The binder covers a patch of the intracellular proteinase inhibitor BsuPI domain-containing protein where a glutamate-bearing strand lies beside a loop rich in nonpolar side chains. It is a nanobody, numbered here sequentially along its chain and not by an antibody scheme.

Target sequence: MALEGTLDATVSTDGIDDSVTFEFTVTNTDSSAAELQFPDAAKAEFVVEDEGREVWRFSDGRMFAQVVSSERLAPDESATYEAEWSDPQPGEFTVAAELRAREMTCEARMSVTVPE

Starting binder: QVQLVESGGGLVQPGGSLRLSCAASGFTFSKYAMNWVRQPPGKGLEWVSGISSDGAEATYADSVEGRFTIIRDNDKKMVYLQMTSLKTEDTAVYYCAKDAGFSSIGVWDPGKVRSEGQGTQVTVSS

Modelled complex:
């Protein structure tokens, strides 16, 4: 099982409410197809930390439809999962993303800077 | 600020039909998936249906699949829920909600549902 994760962040101050958009990309690097099974609409989790302290979590305060789904990734195929952190505090943070598929894991981490 | 105005509810007999409408303002409508959620009497909110930002993908709760159709019109900033074969258990206040998850339909913020919209009452009774 060879899922590779990458994480990217886009900080927006474009005259609308400030936000950070995270993009978590999961790639199947195995030679055979992967079946990702999801028990609900929360296919990925995102956590923002300040020096090890959690300051934001995507699943906090949100509800997720109880819709079971599966997603097939052929070799070298990718899926992308996004989240928006609204009204982020300024600072330097570590963000971690985690695939919430059954029996398969994939993670990515990055640093993000939110300007004052 | 996000404002969602639901309408089209009413009293119908079992087996009847209604079309709910939702007028959206205060955000870039075409950027977000949209959801319908409902609150049955004496119960919490439950998800009914969602539609992708471009309208190409729609998903439904098992209890309404085959009976309800979600549609959106990005030019008019409208979401609709066409309801047919209504049952007494469909009685609820219906709210539309801006999706909170971007790429995943079916994510919503329950703390914002009633503050962003007033809902529309659907009553299915003989």
């Amino acid at each position: 099982m060879a899922l590779e994760g990458t994480l990217d962040a886009t900080v927006s101050t474009d005259g609308i409410d400030d936000s950070v958009t995270f993009e978590f990309t999961v790639t199947n690097t195995d030679s055979s197809a992967a079946e990702l099974q999801f028990p609900d609409a929360a296919k990925a989790e995102f956590v923002v930390e300040d020096e090890g302290r959690e300051v934001w979590r995507f699943s906090d305060g949100r509800m997720f439809a109880q819709v079971v789904s599966s997603e097939r990734l052929a070799p070298d195929e990718s899926a992308t999962y996004e989240a928006e952190w609204s009204d982020p505090q300024p600072g330097e943070f570590t963000v971690a993303a985690e695939l919430r598929a059954r029996e398969m894991t994939c993670e990515a981490r990055m640093s993000v800077t939110v300007p004052e | 600020q996000v404002q969602l105005v639901e309408s089209g509810g009413g009293l119908v007999q079992p087996g009847g039909s209604l079309r709910l409408s939702c007028a959206a303002s205060g955000f870039t409508f075409s950027k977000y998936a949209m959801n319908w959620v409902r609150q049955p009497p004496g119960k919490g909110l439950e998800w009914v249906s969602g539609i992708s930002s471009d309208g190409a993908e729609a998903t439904y709760a098992d209890s309404v699949e085959g009976r309800f159709t979600i549609i959106r019109d990005n030019d008019k900033k409208m979401v609709y829920l066409q309801m047919t074969s209504l049952k007494t258990e469909d009685t609820a206040v219906y709210y539309c909600a801006k999706d909170a998850g971007f790429s995943s339909i079916g994510v919503w913020d329950p703390g914002k549902v009633r503050s962003e919209g007033q809902g529309t009452q659907v009553t299915v009774s003989s």

At the start, the binder's CDR3 loop supplies most of the interface. Binder G106 and W108 form backbone hydrogen bonds with target loop residues A65 and M63, while binder F102 rests against target T21, E82 and E84. Each variant is compared with the template, the best design so far. All structures and binding effects are computed estimates that await experimental confirmation.

## Variant 1: G101N

Provided G101N is present, the binder's predicted hold on the target stays about the same. This CDR3 glycine only grazes target F58 and E82, whereas asparagine settles against F58. A polar amide may gain little from an aromatic neighbour. The starting design remains the template.

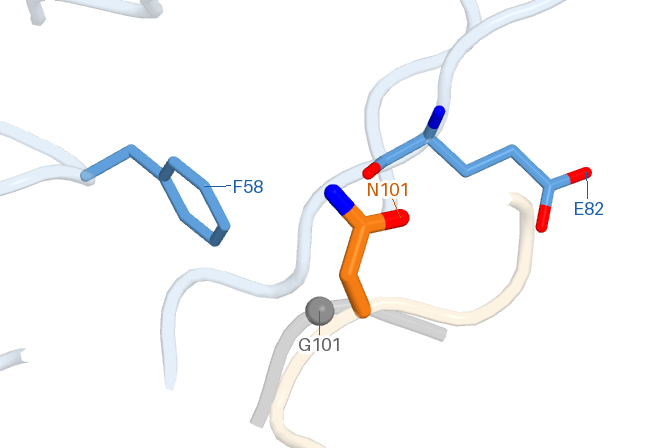
G101N beside target F58 and E82, with the old side chain in gray, the new one in orange and target residues in blue. Dashes in these pictures mark polar contacts in a single prediction; the text counts only contacts that most of the models share.

## Variant 2: F102Y + D109K

Under F102Y + D109K, predicted affinity moves downward. In the template, binder F102 lies against target T21, E82 and E84, and binder D109 brushes target G61. The variant adds a hydroxyl and reverses a charge, but it cannot be placed reliably on the target, so contacts cannot explain the loss. Neither replacement is kept.

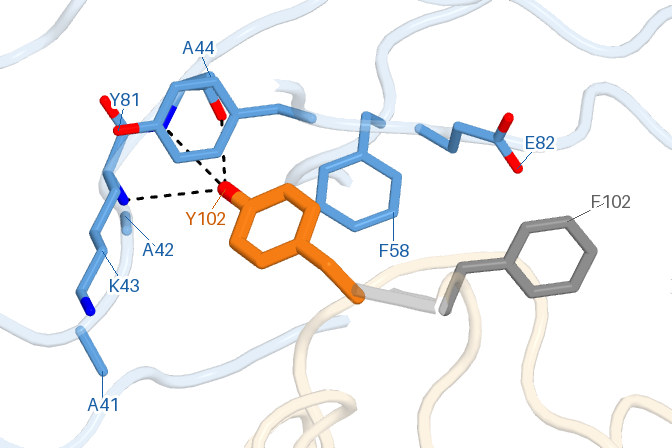
F102Y with target A41 to A44, F58, Y81 and E82.

## Variant 3: G101L + F102K

If G101L + F102K were made, binding would be expected to improve. Binder L101 now leans on target E82, which glycine scarcely reached. Binder K102 gives up the phenylalanine's contacts with target T21 and E84 but stays against E82 and forms a salt bridge with it. A positive charge plausibly suits this acidic strand, though the credit cannot be divided between the replacements. Both enter the template.

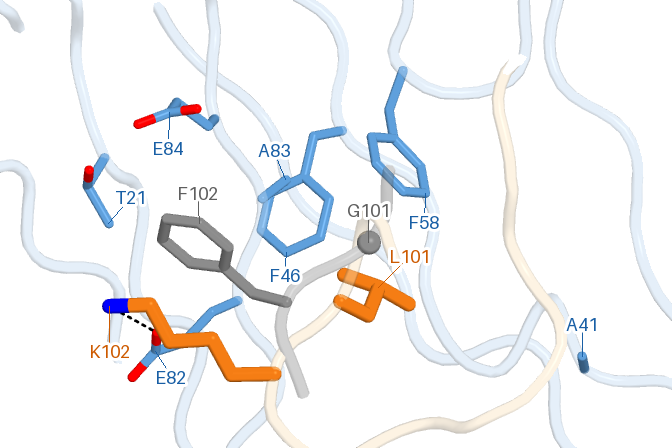
G101L and F102K among target residues including T21, F58, E82 and E84.

## Variant 4: W108L

Provided W108L is present, the binder's hold is predicted to tighten. Leucine keeps both the backbone hydrogen bond and the side-chain contact with target M63, and binder framework residues V37 and L45 now reach M63 too. The smaller side chain may let the methionine nestle closer to the framework. At target E82, binder S103 gains a hydrogen bond while K102 loses its packing and salt bridge. W108L is carried forward.

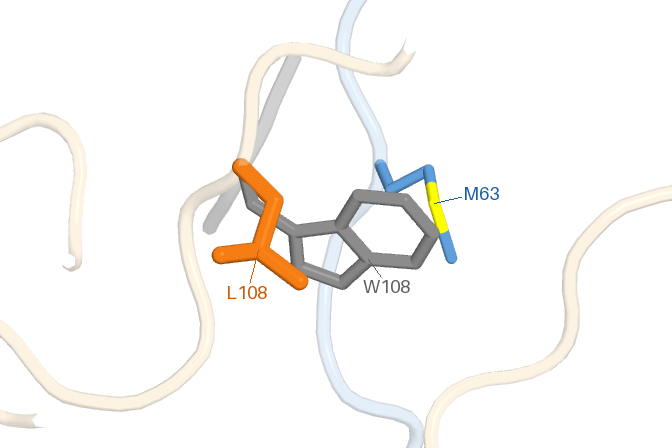
W108L next to target M63.

## Variant 5: S104W

Under S104W, computed affinity falls. Binder S104, in the middle of CDR3, has no stable target partner in this template. Tryptophan reaches target K43 and Y81, but the hydrogen bond from binder S103 to target E82 disappears, suggesting that the large ring unsettles its neighbour. The template keeps serine.

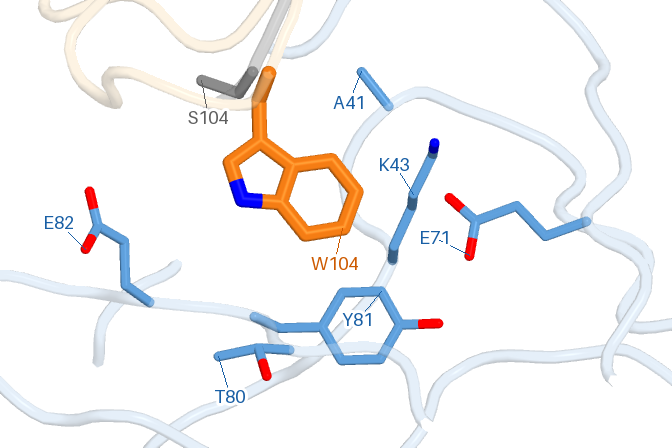
S104W with target residues including K43, Y81 and E82.

## Variant 6: I105V + L108M

If I105V + L108M were made, modelled binding would be compromised. Binder residue 105 only skims target A41 in either form, and binder M108 retains leucine's backbone bond and contact with target M63. These unchanged contacts do not explain the decline or show which replacement causes it. Both are dropped.

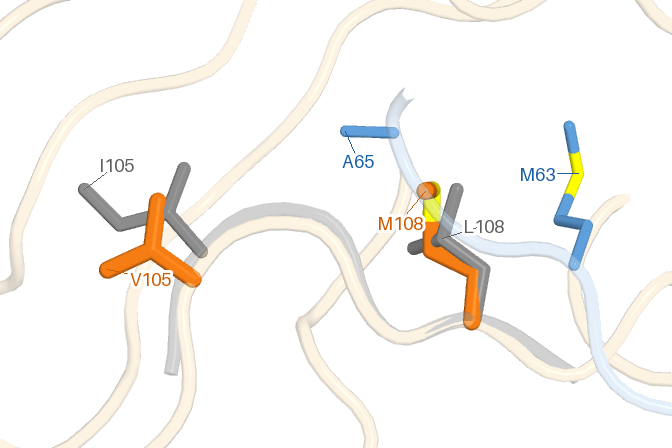
I105V and L108M with target M63 and A65.

## Variant 7: S103G

With S103G present, the predicted hold tightens. Binder S103's hydrogen bond to target E82 goes, and glycine makes only glancing contact with target K43, E71, T80 and Y81. The gains lie nearby: binder K102 now pairs backbone to backbone with target E82 and lies along it, and binder A100 meets target R62. Binder V37 and L101 lose their contacts with target M63 and E82, respectively. Glycine's flexibility probably lets CDR3 align with the target strand. S103G joins the template.

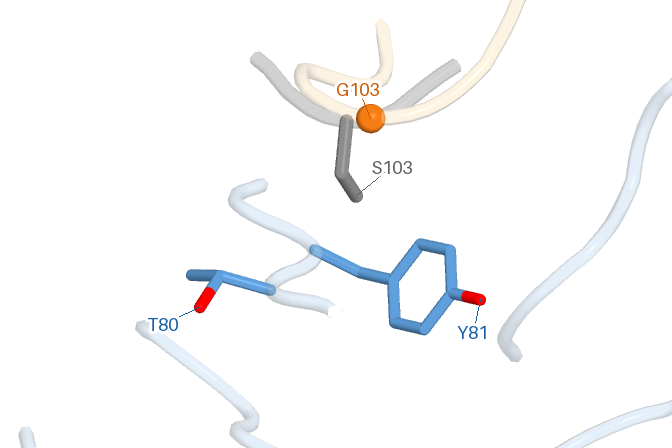
S103G near target T80 and Y81, with the old binder laid onto the new pose.

## Variant 8: D109Q

Under D109Q, predicted affinity drops steeply. In the current template, binder D109 forms a salt bridge with target R62. Glutamine still touches the arginine but is neutral, so the lost charge pairing is the likely cause. D109 stays.

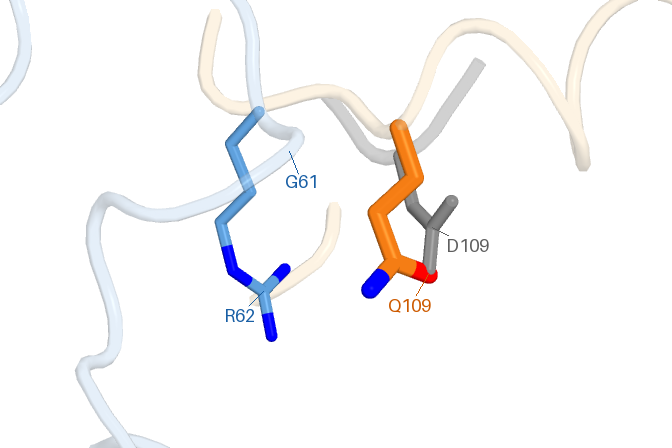
D109Q beside target G61 and R62.

## Variant 9: G106A

If G106A were made, binding would be expected to suffer badly. Alanine retains the backbone hydrogen bond with target A65 and adds packing against it, so the contacts do not account for the loss. The binder loop may need a backbone shape or a close approach that glycine allows. G106 stays.

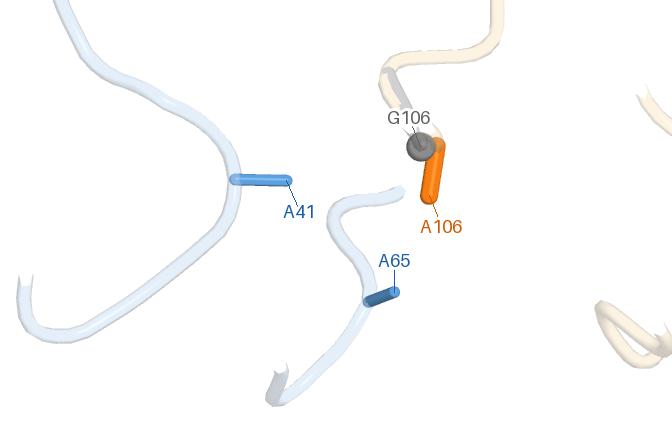
G106A with target A41 and A65.

## Variant 10: K102H

Provided K102H is present, the modelled hold loosens. In this template, binder K102 engages target E82 through a backbone hydrogen bond, side-chain packing and a salt bridge. Histidine preserves all but the salt bridge. Being shorter and mostly uncharged at neutral pH, it is presumably a poorer partner for glutamate. Lysine is retained.

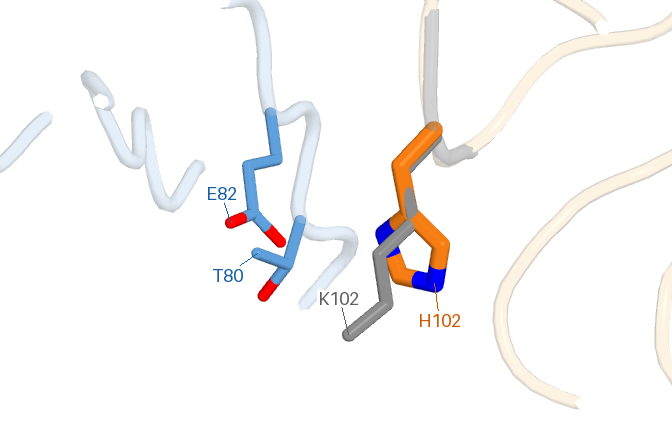
K102H beside target T80 and E82.

## Variant 11: A100M + K112Y

Under A100M + K112Y, computed affinity hardly moves. Binder M100 touches target F58 and R62, just as alanine does. Late in CDR3, binder K112 grazes target E84 and S86, and tyrosine grazes only S86. Binder T59 also loses contact with target V67. Neither new side chain finds a new partner, which may explain the lack of gain, and the template is unchanged.

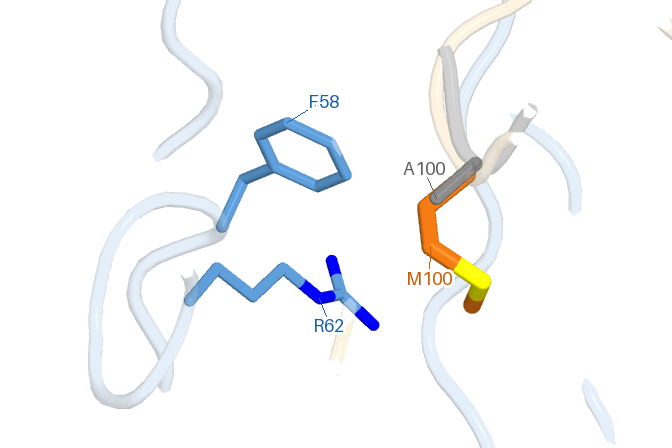
A100M with target F58 and R62.

## Variant 12: G103D

If G103D were made, predicted binding would be severely compromised. Aspartate gives up glycine's light contacts and finds no lasting partner. Binder K102 loses its backbone bond and packing with target E82, and binder A100 leaves target R62, although binder L101 regains E82. Serine at 103 also went without that backbone bond, which supports a need for glycine here; a negative charge near the acidic strand may add to the cost. G103 stays.

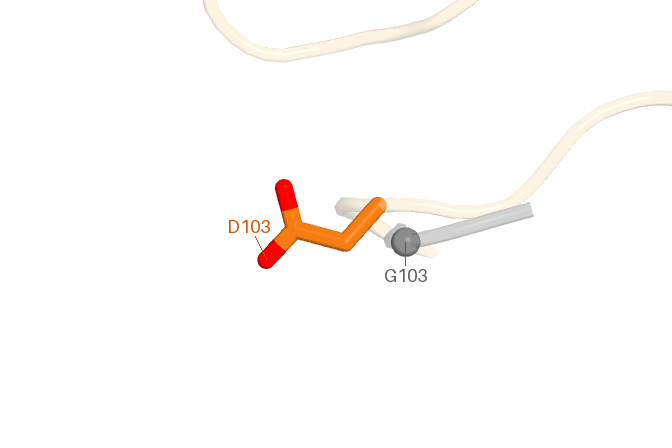
G103D with the old binder laid onto the new pose and no target residue close enough to draw.

## Variant 13: L101N + P110M

With L101N + P110M present, the binder's hold is predicted to loosen greatly. Binder residue 101 trades nonpolar contact with target F58 for a hydrogen bond to the target E82 backbone. Binder M110 keeps proline's contacts with target R62 and M63, and adds packing and a backbone bond with G61. Meanwhile, binder L45 leaves target M63, binder A100 leaves target R62, and binder K102 loses its backbone bond to target E82. The new bonds seem a poor exchange, though neither replacement can be blamed alone. Both are dropped.

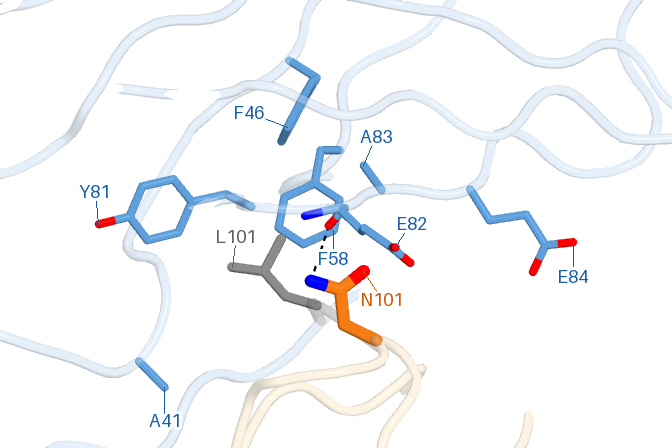
L101N among target residues including F46, F58 and E82.

## Variant 14: S104Y

Under S104Y, modelled affinity moves sharply downward. In the current template, binder S104 hydrogen-bonds to the backbone of target A41 and sits against K43. Tyrosine instead contacts target E82 and bonds to its backbone, while binder K102 loses its own backbone bond and packing there. Binder A100 also leaves target R62, though binder V37 gains target M63. The ring appears to displace CDR3 from the strand, and it is not kept.

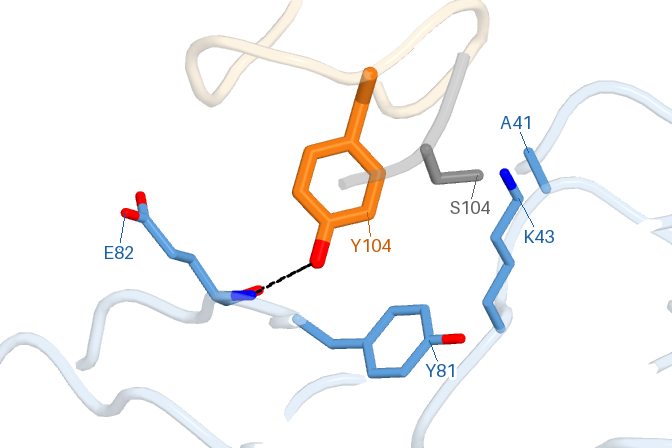
S104Y with target A41, K43, Y81 and E82.

## Variant 15: S104Q + L108F

If S104Q + L108F were made, binding would be expected to weaken greatly. Binder Q104 lacks serine's bond to target A41 and only brushes the surrounding surface. Binder F108 keeps leucine's interactions with target M63, but binder L45 loses that methionine. The contact of binder T59 with target V67 and the backbone bond of binder K102 with target E82 also go. Extra bulk at either position could be responsible, and the template stands.

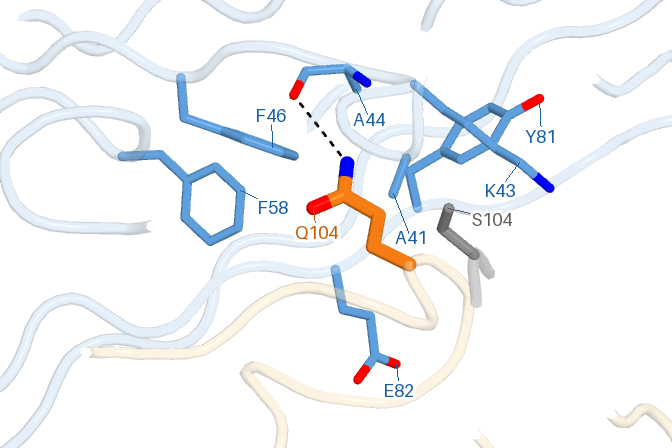
S104Q among target residues including A41, K43, F58 and E82.

## Variant 16: T59L

Provided T59L is present, the predicted hold becomes far looser. Binder T59, just past CDR2, rests on target V67, which leucine hardly reaches despite its size. Binder V37 gains target M63, but binder A100 loses target R62 and binder K102 loses its backbone bond and packing with target E82. Such distant changes suggest a shift in how the whole binder sits. T59 stays.

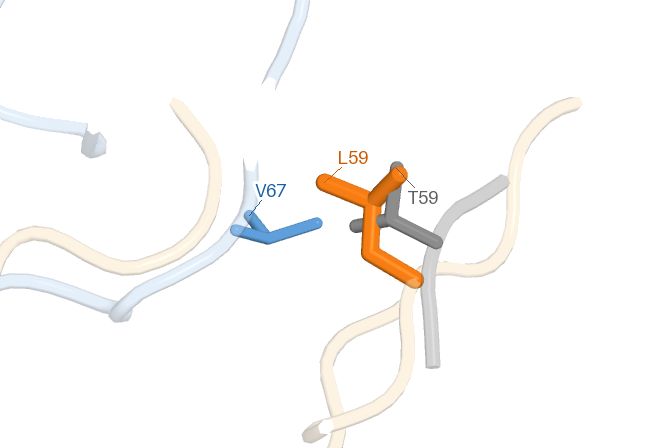
T59L next to target V67.

## Variant 17: S104W

Under S104W, now on a template carrying G103, computed affinity falls steeply. Tryptophan lies against target A42, K43 and F58 and bonds to the E82 backbone, giving up serine's bond to target A41. Binder K102 loses its backbone bond to E82, and binder T59 and A100 lose target V67 and R62. As with tyrosine, a large ring seems to win its contacts at the expense of the loop's fit. Serine is retained.

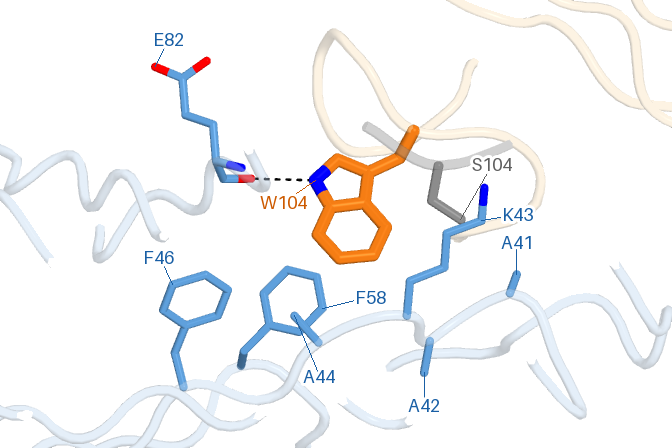
S104W among target residues including A41, A42, K43, F58 and E82.

## The resulting design

The best design overall is variant 7, which carries G101L + F102K + S103G + W108L and is predicted to bind far better than the start.

Final binder: QVQLVESGGGLVQPGGSLRLSCAASGFTFSKYAMNWVRQPPGKGLEWVSGISSDGAEATYADSVEGRFTIIRDNDKKMVYLQMTSLKTEDTAVYYCAKDALKGSIGVLDPGKVRSEGQGTQVTVSS

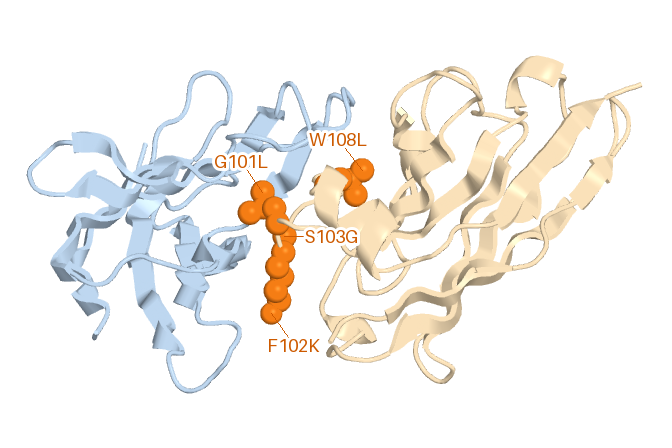
The whole final complex, with the target in pale blue, the binder in pale orange and the side chains that differ from the start as orange spheres.

## What this target wants

The predictions favor a CDR3 that pairs its backbone with both the target strand, at E82, and the target loop, at M63 and A65. They also favor complementary charges: lysine at binder 102 for target E82, and aspartate at binder 109 for target R62.

Nonpolar contacts surround these anchors. Target M63 is held by binder L45, P110 and L108, where leucine is preferred to tryptophan. Target F58 meets binder A100, L101 and V107, and target V67 meets binder W47 and T59.

Small binder residues are favored at the centre of CDR3: glycine at 103 and 106, and serine at 104 to bond with the target A41 backbone. The predictions argue against enlarging these residues, removing either charge, or putting leucine at 59. New contacts are no sign of progress when they cost the backbone bond between binder K102 and target E82.